Biochemist: The target is an ABM domain-containing protein from Gammaproteobacteria: MKFGMQAILTAVPNEGNALAKIMLEAASIVAPVKGCERYIVQQSLTDDTKILITEVWASQEDHQASLSNEQVQALIARAKPIIATMEYHPAQFLGGYGC

The starting antibody Fv, with each chain numbered sequentially, is: VH: QVQLVQSGAEVVKPGASVKVSCKASGYTFTDYAMHWVRQAPGQGLEWIGSIYPKLNYSNYAQKFQGRATLTVDTSISTAYMELSRLRSDDTAVYYCTRIDETDIGVADVWGKGTTVTVSS VL: DIVMTQTPLSLSVTPGQPASISCKSSQSLLFFFGDDFLSWYLQKPGQSPQSLIYKVSNRASGVPDRFSGSGSGTDFTLKISRVEAEDVGVYYCGQSLLASLTFGSGTKVEIK

This is the structural model for those sequences.
């Protein structure tokens, strides 16, 4: 069963663009990782400190294994000082257009 | 050698303000967040707020929002905590401590504390 | 603010016996499904706090291996396998997940 993740990361004031850049780098690192099918980064038009991340993985186990990748951990650790809040919405991926 | 050296003890009247300094040495000041924590006599540790010098961004415990102000002077590697409208229950030892937000995430070096006494 | 609930509030231990301290957080301390940012501190009488354990189970430099930490998410434990006289003081758990550092109420450990 495919695993989905919707995450909302809110940057501290004035750091939305920096956070978006870091998360796009994370997407590049994660793209070749086993089980990664989608890793999409969007920035809110109504609040540019909010960065929305949509992930699709072949399994939840593949998603969890990706988080032990040292390049991923190092990149996300760079983001930690500029993140004010985090929301995670794990989901069953049901499909849709474009997938 | 990493050190945080705090300013000396203060005795102040209710309603006044106090400003405590914390001078850092032995590390890159802007790479660490500076946190302020107080401890009233016989009580536990109470977080006041933090400031990350690289971003000039500060965050405060809800209890201290509007009364505490954290600032830094990066040219002398010094952090400041100002607490206004003091009352007797603000009598405490005030500590500075640093955290590497990106790695170990622990308050690994602490100042020796600054005793602030609020007395009429 | 993240609330840290620590139990027991005091602990009287015969020398050489084990001790265990519980810490619960009001929300998960897991950063981005990686590490839990929960640390343990000891404040010996008359001293500033000192770090013991970071990221749940990693001992700070110079901390004896009789100290161990475990747990995940919202539930964490510090264990002292054999309490010694030098271990007397107040133990605090503290979270450092995002730009804040909040503490449990403390556990006073005494020798009986």
């Amino acid at each position: 069963m495919k695993f989905g993740m919707q995450a909302i990361l809110t940057a501290v004031p004035n750091e939305g663009n920096a956070l978006a850049k870091i998360m796009l780098e994370a997407a590049s690192i994660v793209a070749p990782v086993k089980g990664c099918e989608r890793y999409i980064v969007q920035q809110s038009l109504t609040d540019d400190t909010k960065i929305l991340i949509t992930e699709v993985w072949a399994s939840q186990e593949d998603h969890q294994a990706s988080l032990s990748n040292e390049q991923v951990q190092a990149l996300i650790a760079r983001a930690k000082p500029i993140i004010a809040t985090m929301e995670y919405h794990p989901a069953q991926f049901l499909g849709g257009y474009g997938c | 050698q990493v050190q945080l050296v705090q300013s000396g003890a203060e005795v102040v009247k209710p309603g006044a303000s106090v400003k405590v300094s914390c001078k850092a040495s032995g590390y890159t000041f802007t790479d660490y967040a500076m946190h302020w924590v107080r401890q009233a006599p016989g009580q536990g540790l109470e977080w006041i707020g933090s400031i990350y010098p690289k971003l000039n961004y500060s965050n405060y415990a809800q209890k201290f929002q509007g009364r505490a102000t954290l600032t830094v002077d990066t040219s002398i590697s010094t952090a400041y905590m100002e607490l206004s409208r003091l009352r007797s229950d603000d009598t405490a030892v005030y500590y500075c401590t640093r955290i590497d937000e990106t790695d170990i995430g622990v308050a690994d070096v602490w100042g020796k504390g600054t005793t602030v006494t609020v007395s009429s | 603010d993240i609330v840290m609930t620590q139990t027991p509030l005091s602990l009287s231990v015969t020398p050489g016996q084990p001790a265990s301290i519980s810490c619960k957080s009001s929300q998960s301390l897991l950063f981005f499904f990686g590490d839990d940012f929960l640390s343990w501190y000891l404040q010996k009488p008359g001293q500033s706090p000192q770090s013991l354990i970071y990221k749940v189970s990693n001992r700070a430099s110079g901390v004896p291996d009789r100290f161990s930490g475990s747990g995940s998410g919202t539930d964490f434990t510090l264990k002292i396998s054999r309490v010694e006289a030098e271990d007397v003081g107040v133990y605090y758990c503290g979270q450092s997940l995002l730009a804040s550092l909040t503490f449990g109420s403390g556990t006073k450990v005494e020798i009986k």

Structural biologist: All the structures and binding effects here come from computation, not measurement.

Biochemist: Would light-chain F37L, in CDR-L1, be predicted to bind any differently from the starting design?

Structural biologist: Yes, far more weakly. F37 rests against the target's helical K80, and with leucine there is no reliable pose. A flat ring may support lysine's long side chain better than a smaller, branched group.

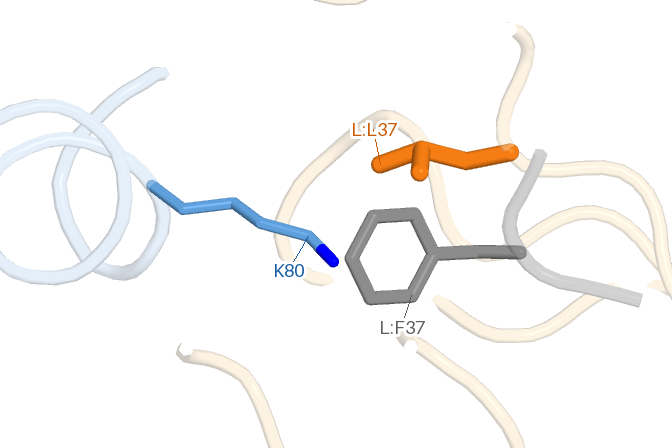
Light-chain F37L beside target K80, with the old side chain gray, the new one orange and target residues blue. In every panel, a dashed line is a polar contact in that particular model; only those that persist from model to model count as bonds in the text.

Biochemist: If the light-chain A99K variant were made, would it be expected to lose grip?

Structural biologist: No, its predicted grip tightens. This CDR-L3 alanine has no steady contact, whereas lysine hydrogen-bonds to the backbone of target K80, P81 and I83. Its amine probably suits the carbonyls exposed where the helix ends. Target K80 loses its salt bridge to heavy-chain E101 and its hydrogen bond with light-chain S96, yet this variant becomes the running best.

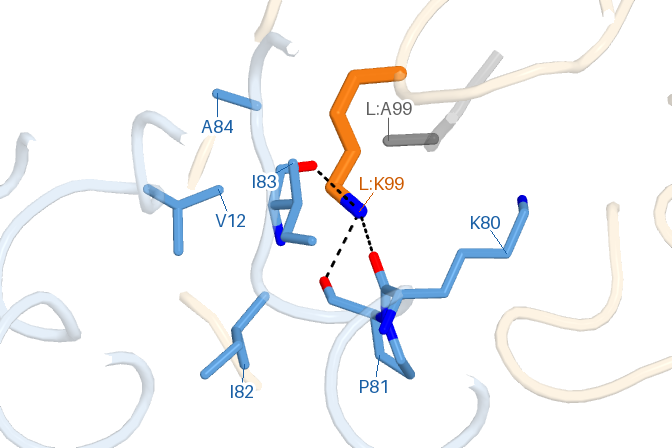
Light-chain A99K with target V12 and K80 through A84.

Biochemist: Is the interaction likely to be reinforced by light-chain F33M?

Structural biologist: No, it is likely left as is. In CDR-L1, F33 touches target M5, H63 and L67, and methionine keeps the latter two. A flexible hydrophobic chain seems an adequate substitute, but phenylalanine stays.

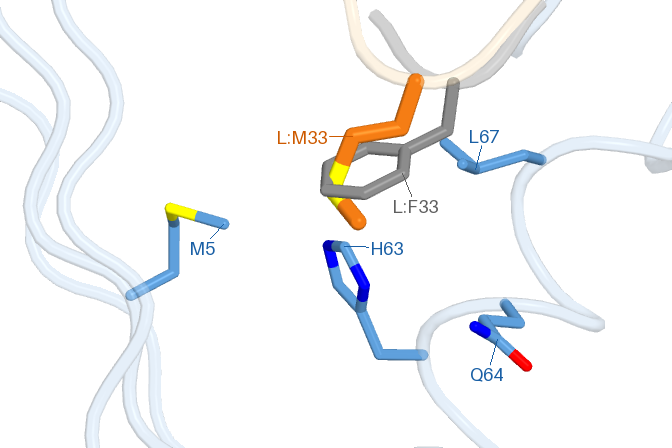
Light-chain F33M with target M5, H63, Q64 and L67.

Biochemist: Would heavy-chain L55F change the predicted binding relative to the running best?

Structural biologist: No, hardly at all. This CDR-H2 leucine touches target V12, and the ring also reaches E15, P81 and I82. The two lost bonds to target K80 return, while light-chain L98 loses target M86. More contact brings no clear benefit, so leucine remains.

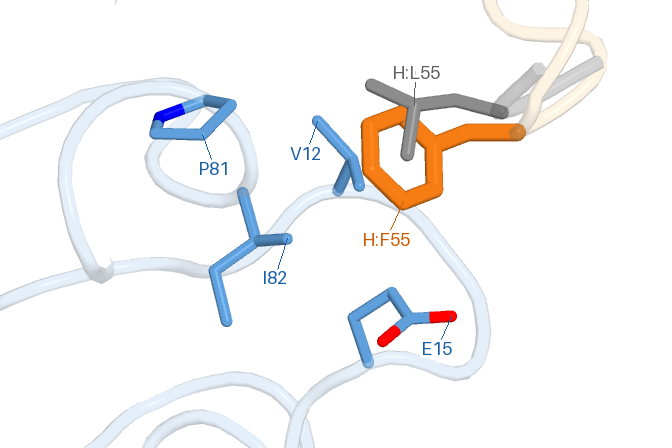
Heavy-chain L55F with target V12, E15, P81 and I82.

Biochemist: Would a light-chain F32W variant lose grip in the model?

Structural biologist: Yes, its predicted grip loosens. F32, in CDR-L1, lies against target L9, I76, I83 and M86 and makes a backbone hydrogen bond with Y88. Tryptophan still hydrogen-bonds to target Y88, but trades I83 and M86 for packing against M23, A79 and Y88. The larger ring may sit less comfortably in this hydrophobic patch.

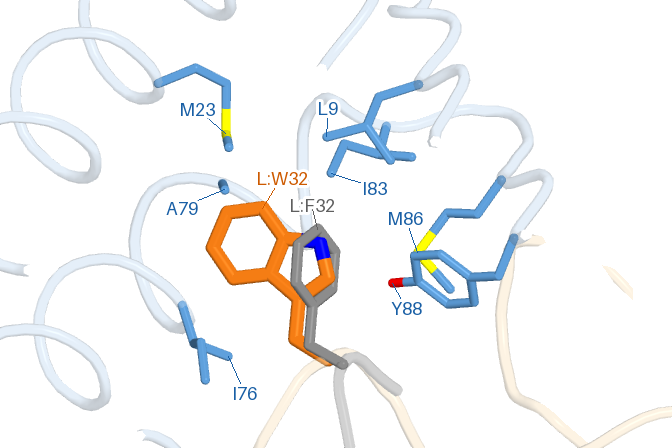
Light-chain F32W with target L9, M23, I76, A79, I83, M86 and Y88.

Biochemist: Is light-chain L97N likely to reinforce the interaction?

Structural biologist: No, it is likely to undermine it badly. L97, in CDR-L3, makes a backbone hydrogen bond with target K80 and packs against M86 on a strand. The asparagine variant cannot be placed with confidence, perhaps because a polar amide is a poor neighbor for methionine.

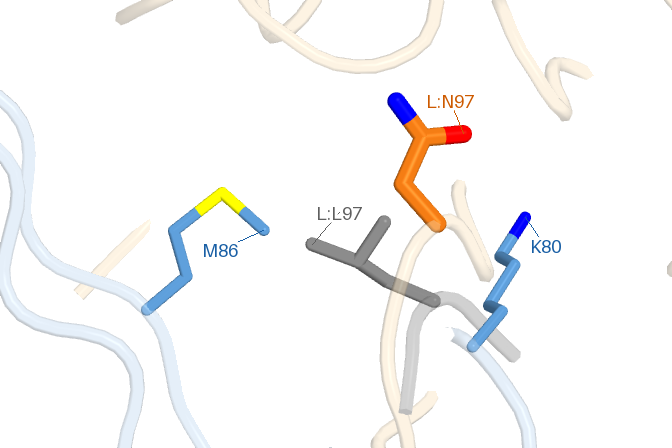
Light-chain L97N with target K80 and M86.

Biochemist: Would light-chain F31Y be expected to bind differently from the running best?

Structural biologist: Yes, much more weakly. This CDR-L1 ring nestles among target I76, K80, I83 and M86, and tyrosine yields no convincing pose. Its only addition is a hydroxyl, which may lack room or a hydrogen-bond partner there.

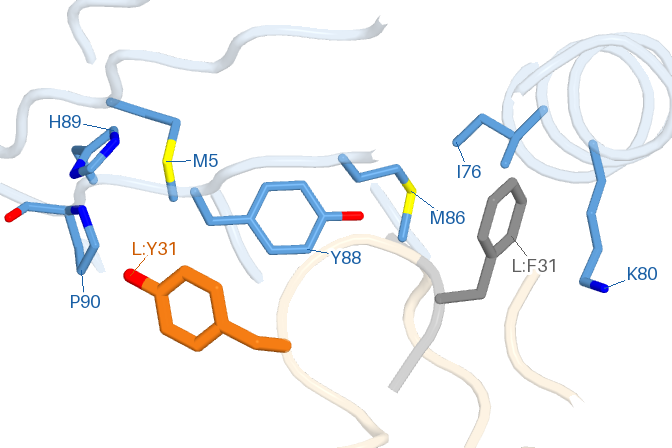
Light-chain F31Y, laid onto the earlier design's pose, with target I76, K80, M86, Y88 and nearby residues.

Biochemist: And would light-chain F31Q lose grip?

Structural biologist: Yes, its predicted grip loosens sharply, again with no dependable pose. Glutamine gives up the ring and brings an amide to that largely nonpolar patch. Both swaps suggest the site tolerates polar groups poorly.

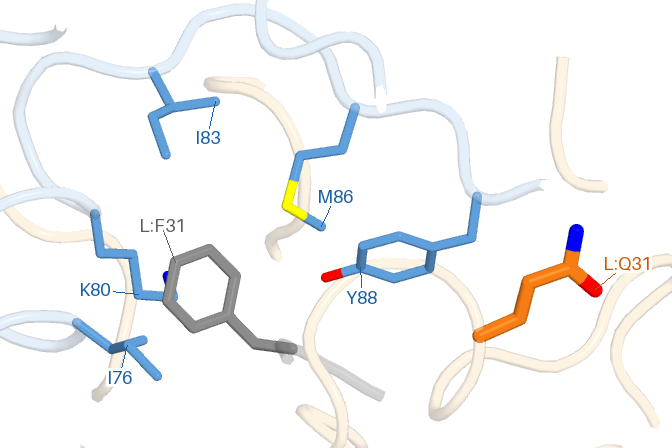
Light-chain F31Q, laid onto the earlier design's pose, with target I76, K80, I83, M86 and Y88.

Biochemist: Are light-chain F32I and L97F together likely to reinforce the interaction?

Structural biologist: Yes, it is likely reinforced, and both enter the running best. I32 keeps target L9, M86 and the backbone bond with Y88, and now packs against Y88 instead of I76 and I83. F97 keeps leucine's contacts. Nearby, light-chain L30 gains a backbone bond with target Y88, and light-chain F33 moves from target H63 and L67 to M23. CDR-L1 may be settling in better, but this variant cannot separate the two swaps.

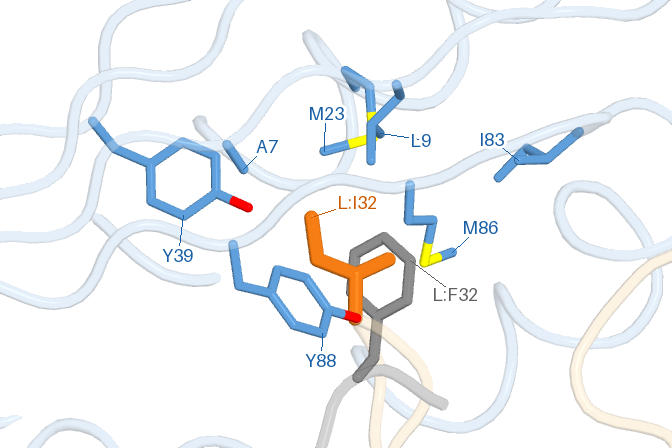
Light-chain F32I with target L9, I83, M86, Y88 and nearby residues.

Biochemist: Would heavy-chain T102I with light-chain F97Y alter the predicted binding?

Structural biologist: Yes, it becomes far weaker. T102, in CDR-H3, only grazes target I76, A77 and P81, and isoleucine makes no lasting contact. Y97 hydrogen-bonds to the backbone of target M86, replacing the ring's packing there and the bond with K80. The antibody shifts, and light-chain F31 loses target I76 and A79. Either swap could be responsible.

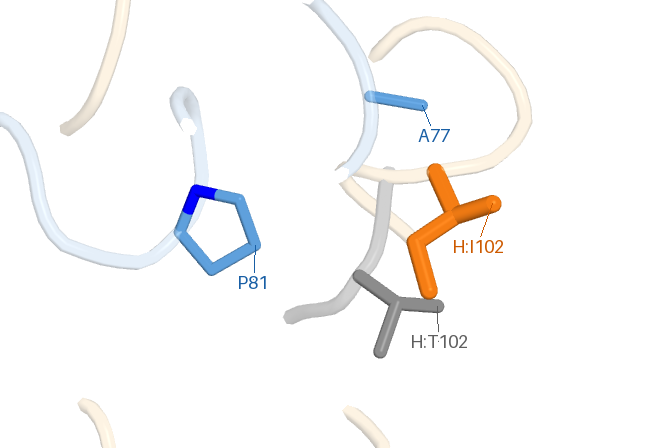
Heavy-chain T102I with target A77 and P81.

Biochemist: If the heavy-chain D103K variant were made, would it lose grip?

Structural biologist: No, its grip is predicted to tighten, making it the running best. Neither residue steadily touches the target from this CDR-H3 position. Heavy-chain T102 gains target P81, and heavy-chain L55 loses target V12. Reversing the charge might affect loop shape or longer-range electrostatics, but the contacts don't explain the gain.

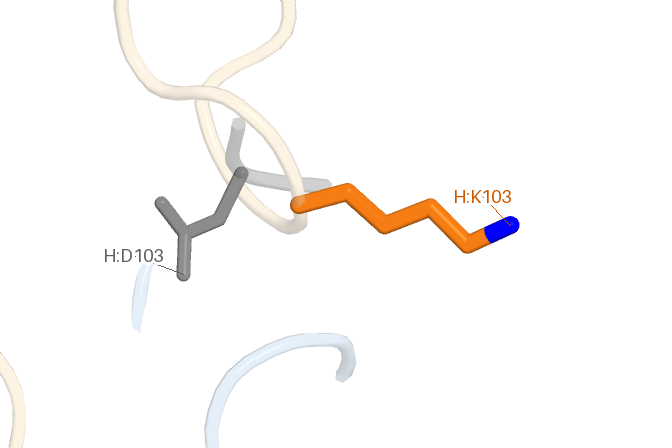
Heavy-chain D103K, with the old binder laid onto the new pose and no target residue close enough to draw.

Biochemist: Is the interaction likely to be reinforced by light-chain F97L?

Structural biologist: Yes, likely reinforced, so the original leucine returns to the running best. It keeps the backbone bond with target K80 and the packing against M86, while light-chain F33 gains target I22. The smaller side chain may fit more easily. This also suggests that F32I drove the earlier paired gain, although the heavy chain has since changed.

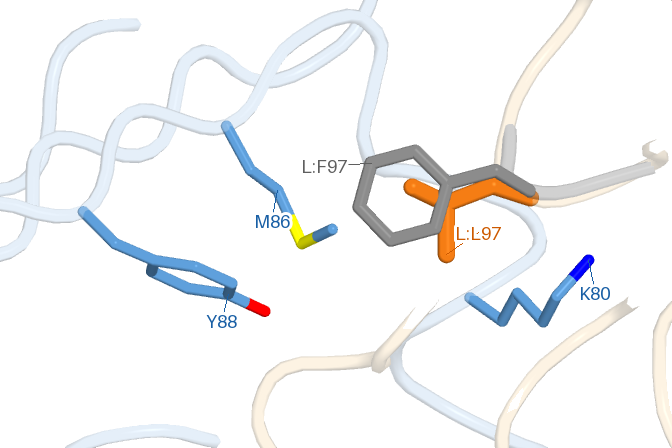
Light-chain F97L with target K80, M86 and Y88.

Biochemist: Would light-chain F31Y with L97E bind any differently in the model?

Structural biologist: Yes, far more weakly, and in a shifted pose. Y31 abandons target I76, A79, K80, I83 and M86 for Q64. E97 loses target M86 and the backbone bond with K80, which it only brushes despite their opposite charges. Tyrosine was already harmful alone, so glutamate's share is unclear.

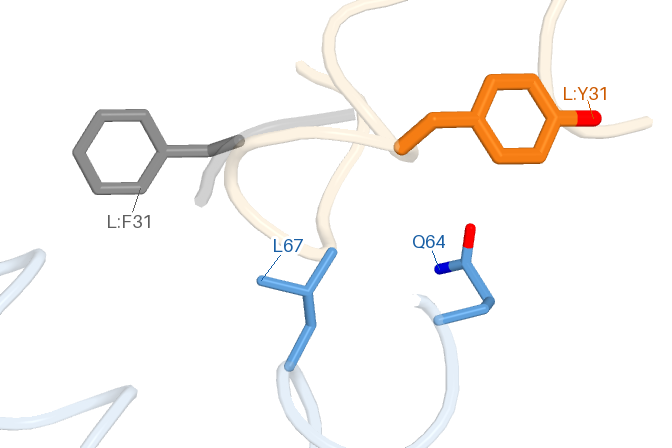
Light-chain F31Y, with the old binder laid onto the new pose, beside target Q64 and L67.

Biochemist: Would a light-chain I32S variant be expected to lose grip?

Structural biologist: Yes, its predicted grip loosens greatly. Isoleucine lies against target M86 and Y88, with a backbone bond to Y88, whereas serine touches only I76. The salt bridge from heavy-chain E101 to target K80, present in the running best, also goes. Serine is probably too small and polar to hold the loop against the strand.

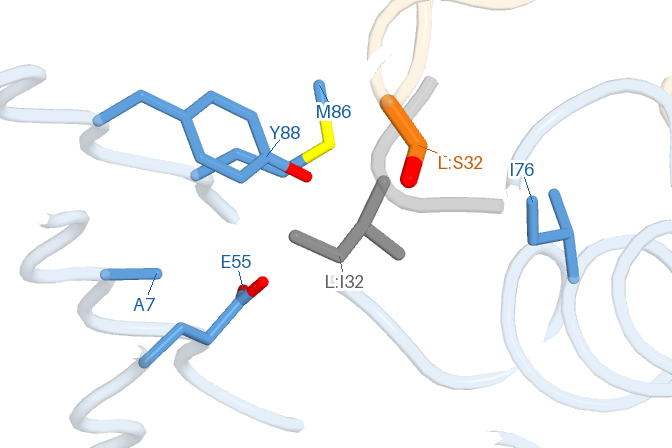
Light-chain I32S with target A7, E55, I76, M86 and Y88.

Biochemist: Are light-chain G34Y and L97W together likely to reinforce the interaction?

Structural biologist: No, it is likely undermined severely. G34, in CDR-L1, scarcely reaches target L67 and I76, while tyrosine packs against and hydrogen-bonds to Q73. W97 retains leucine's contacts. However, light-chain L30 loses target L67 and its backbone bond with Y88. Losing glycine's flexibility or adding bulk could displace the loop, but neither swap is isolated.

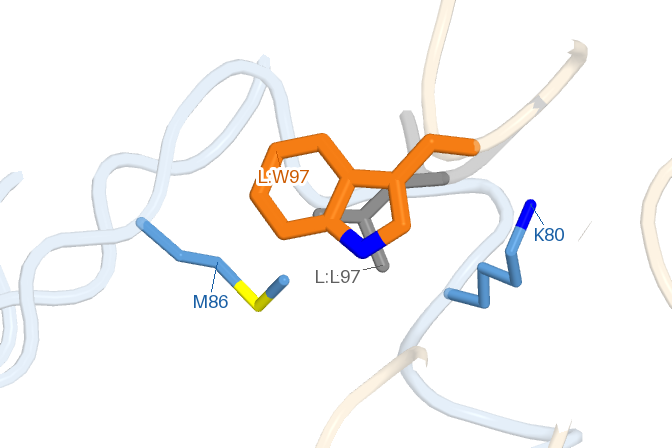
Light-chain L97W with target K80 and M86.

Biochemist: Would light-chain L98F be predicted to bind differently from the running best?

Structural biologist: Yes, much more weakly. This CDR-L3 leucine lies along target I83, T85 and M86. Phenylalanine keeps these and adds A84, while light-chain F33 loses target I22. The ring may be too bulky, though the contacts hardly account for so large a drop.

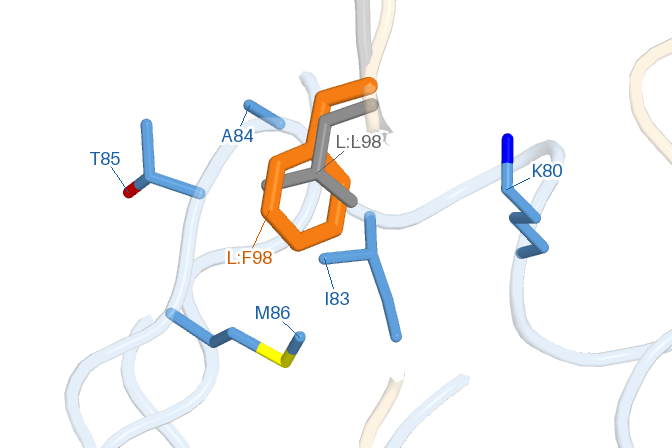
Light-chain L98F with target K80 and I83 through M86.

Biochemist: Which design comes out best overall?

Structural biologist: The one carrying light-chain F32I and A99K with heavy-chain D103K. It has a confidently modelled interface and is predicted to bind far better than the start: VH: QVQLVQSGAEVVKPGASVKVSCKASGYTFTDYAMHWVRQAPGQGLEWIGSIYPKLNYSNYAQKFQGRATLTVDTSISTAYMELSRLRSDDTAVYYCTRIDETKIGVADVWGKGTTVTVSS VL: DIVMTQTPLSLSVTPGQPASISCKSSQSLLFIFGDDFLSWYLQKPGQSPQSLIYKVSNRASGVPDRFSGSGSGTDFTLKISRVEAEDVGVYYCGQSLLKSLTFGSGTKVEIK

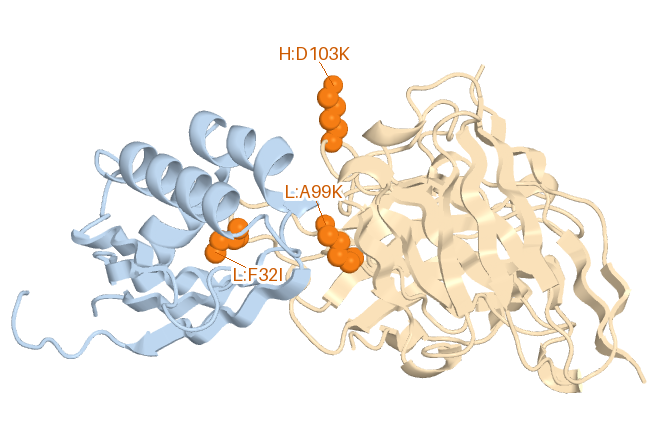
The final complex, target pale blue and binder pale orange, with side chains that differ from the start as orange spheres.

Biochemist: What does this target want from a binder?

Structural biologist: The predictions favor hydrophobic light-chain loops against the target's I76–I82 helical stretch and the strand bearing M86 and Y88. On the light chain, they favor phenylalanine at 31 and 37, both touching target K80, and medium-sized aliphatic residues along the strand: isoleucine at 32 and leucine at 97 and 98. Light-chain F33 ends up among target helix residues including I22, M23 and L75, though methionine serves equally in an earlier background.

The favored polar contacts are specific: light-chain K99 to the target backbone at K80, P81 and I83, and backbone hydrogen bonds from light-chain 30 and 32 to target Y88 and from light-chain 96 and 97 to target K80. On the heavy chain, E101 pairs with target K80, and lysine is preferred to aspartate at 103 without steady contact.

The predictions disfavor polar side chains at light-chain 31, 32 and 97, leucine at 37, tryptophan at 32 and phenylalanine at 98, even when a bigger ring touches more of the target.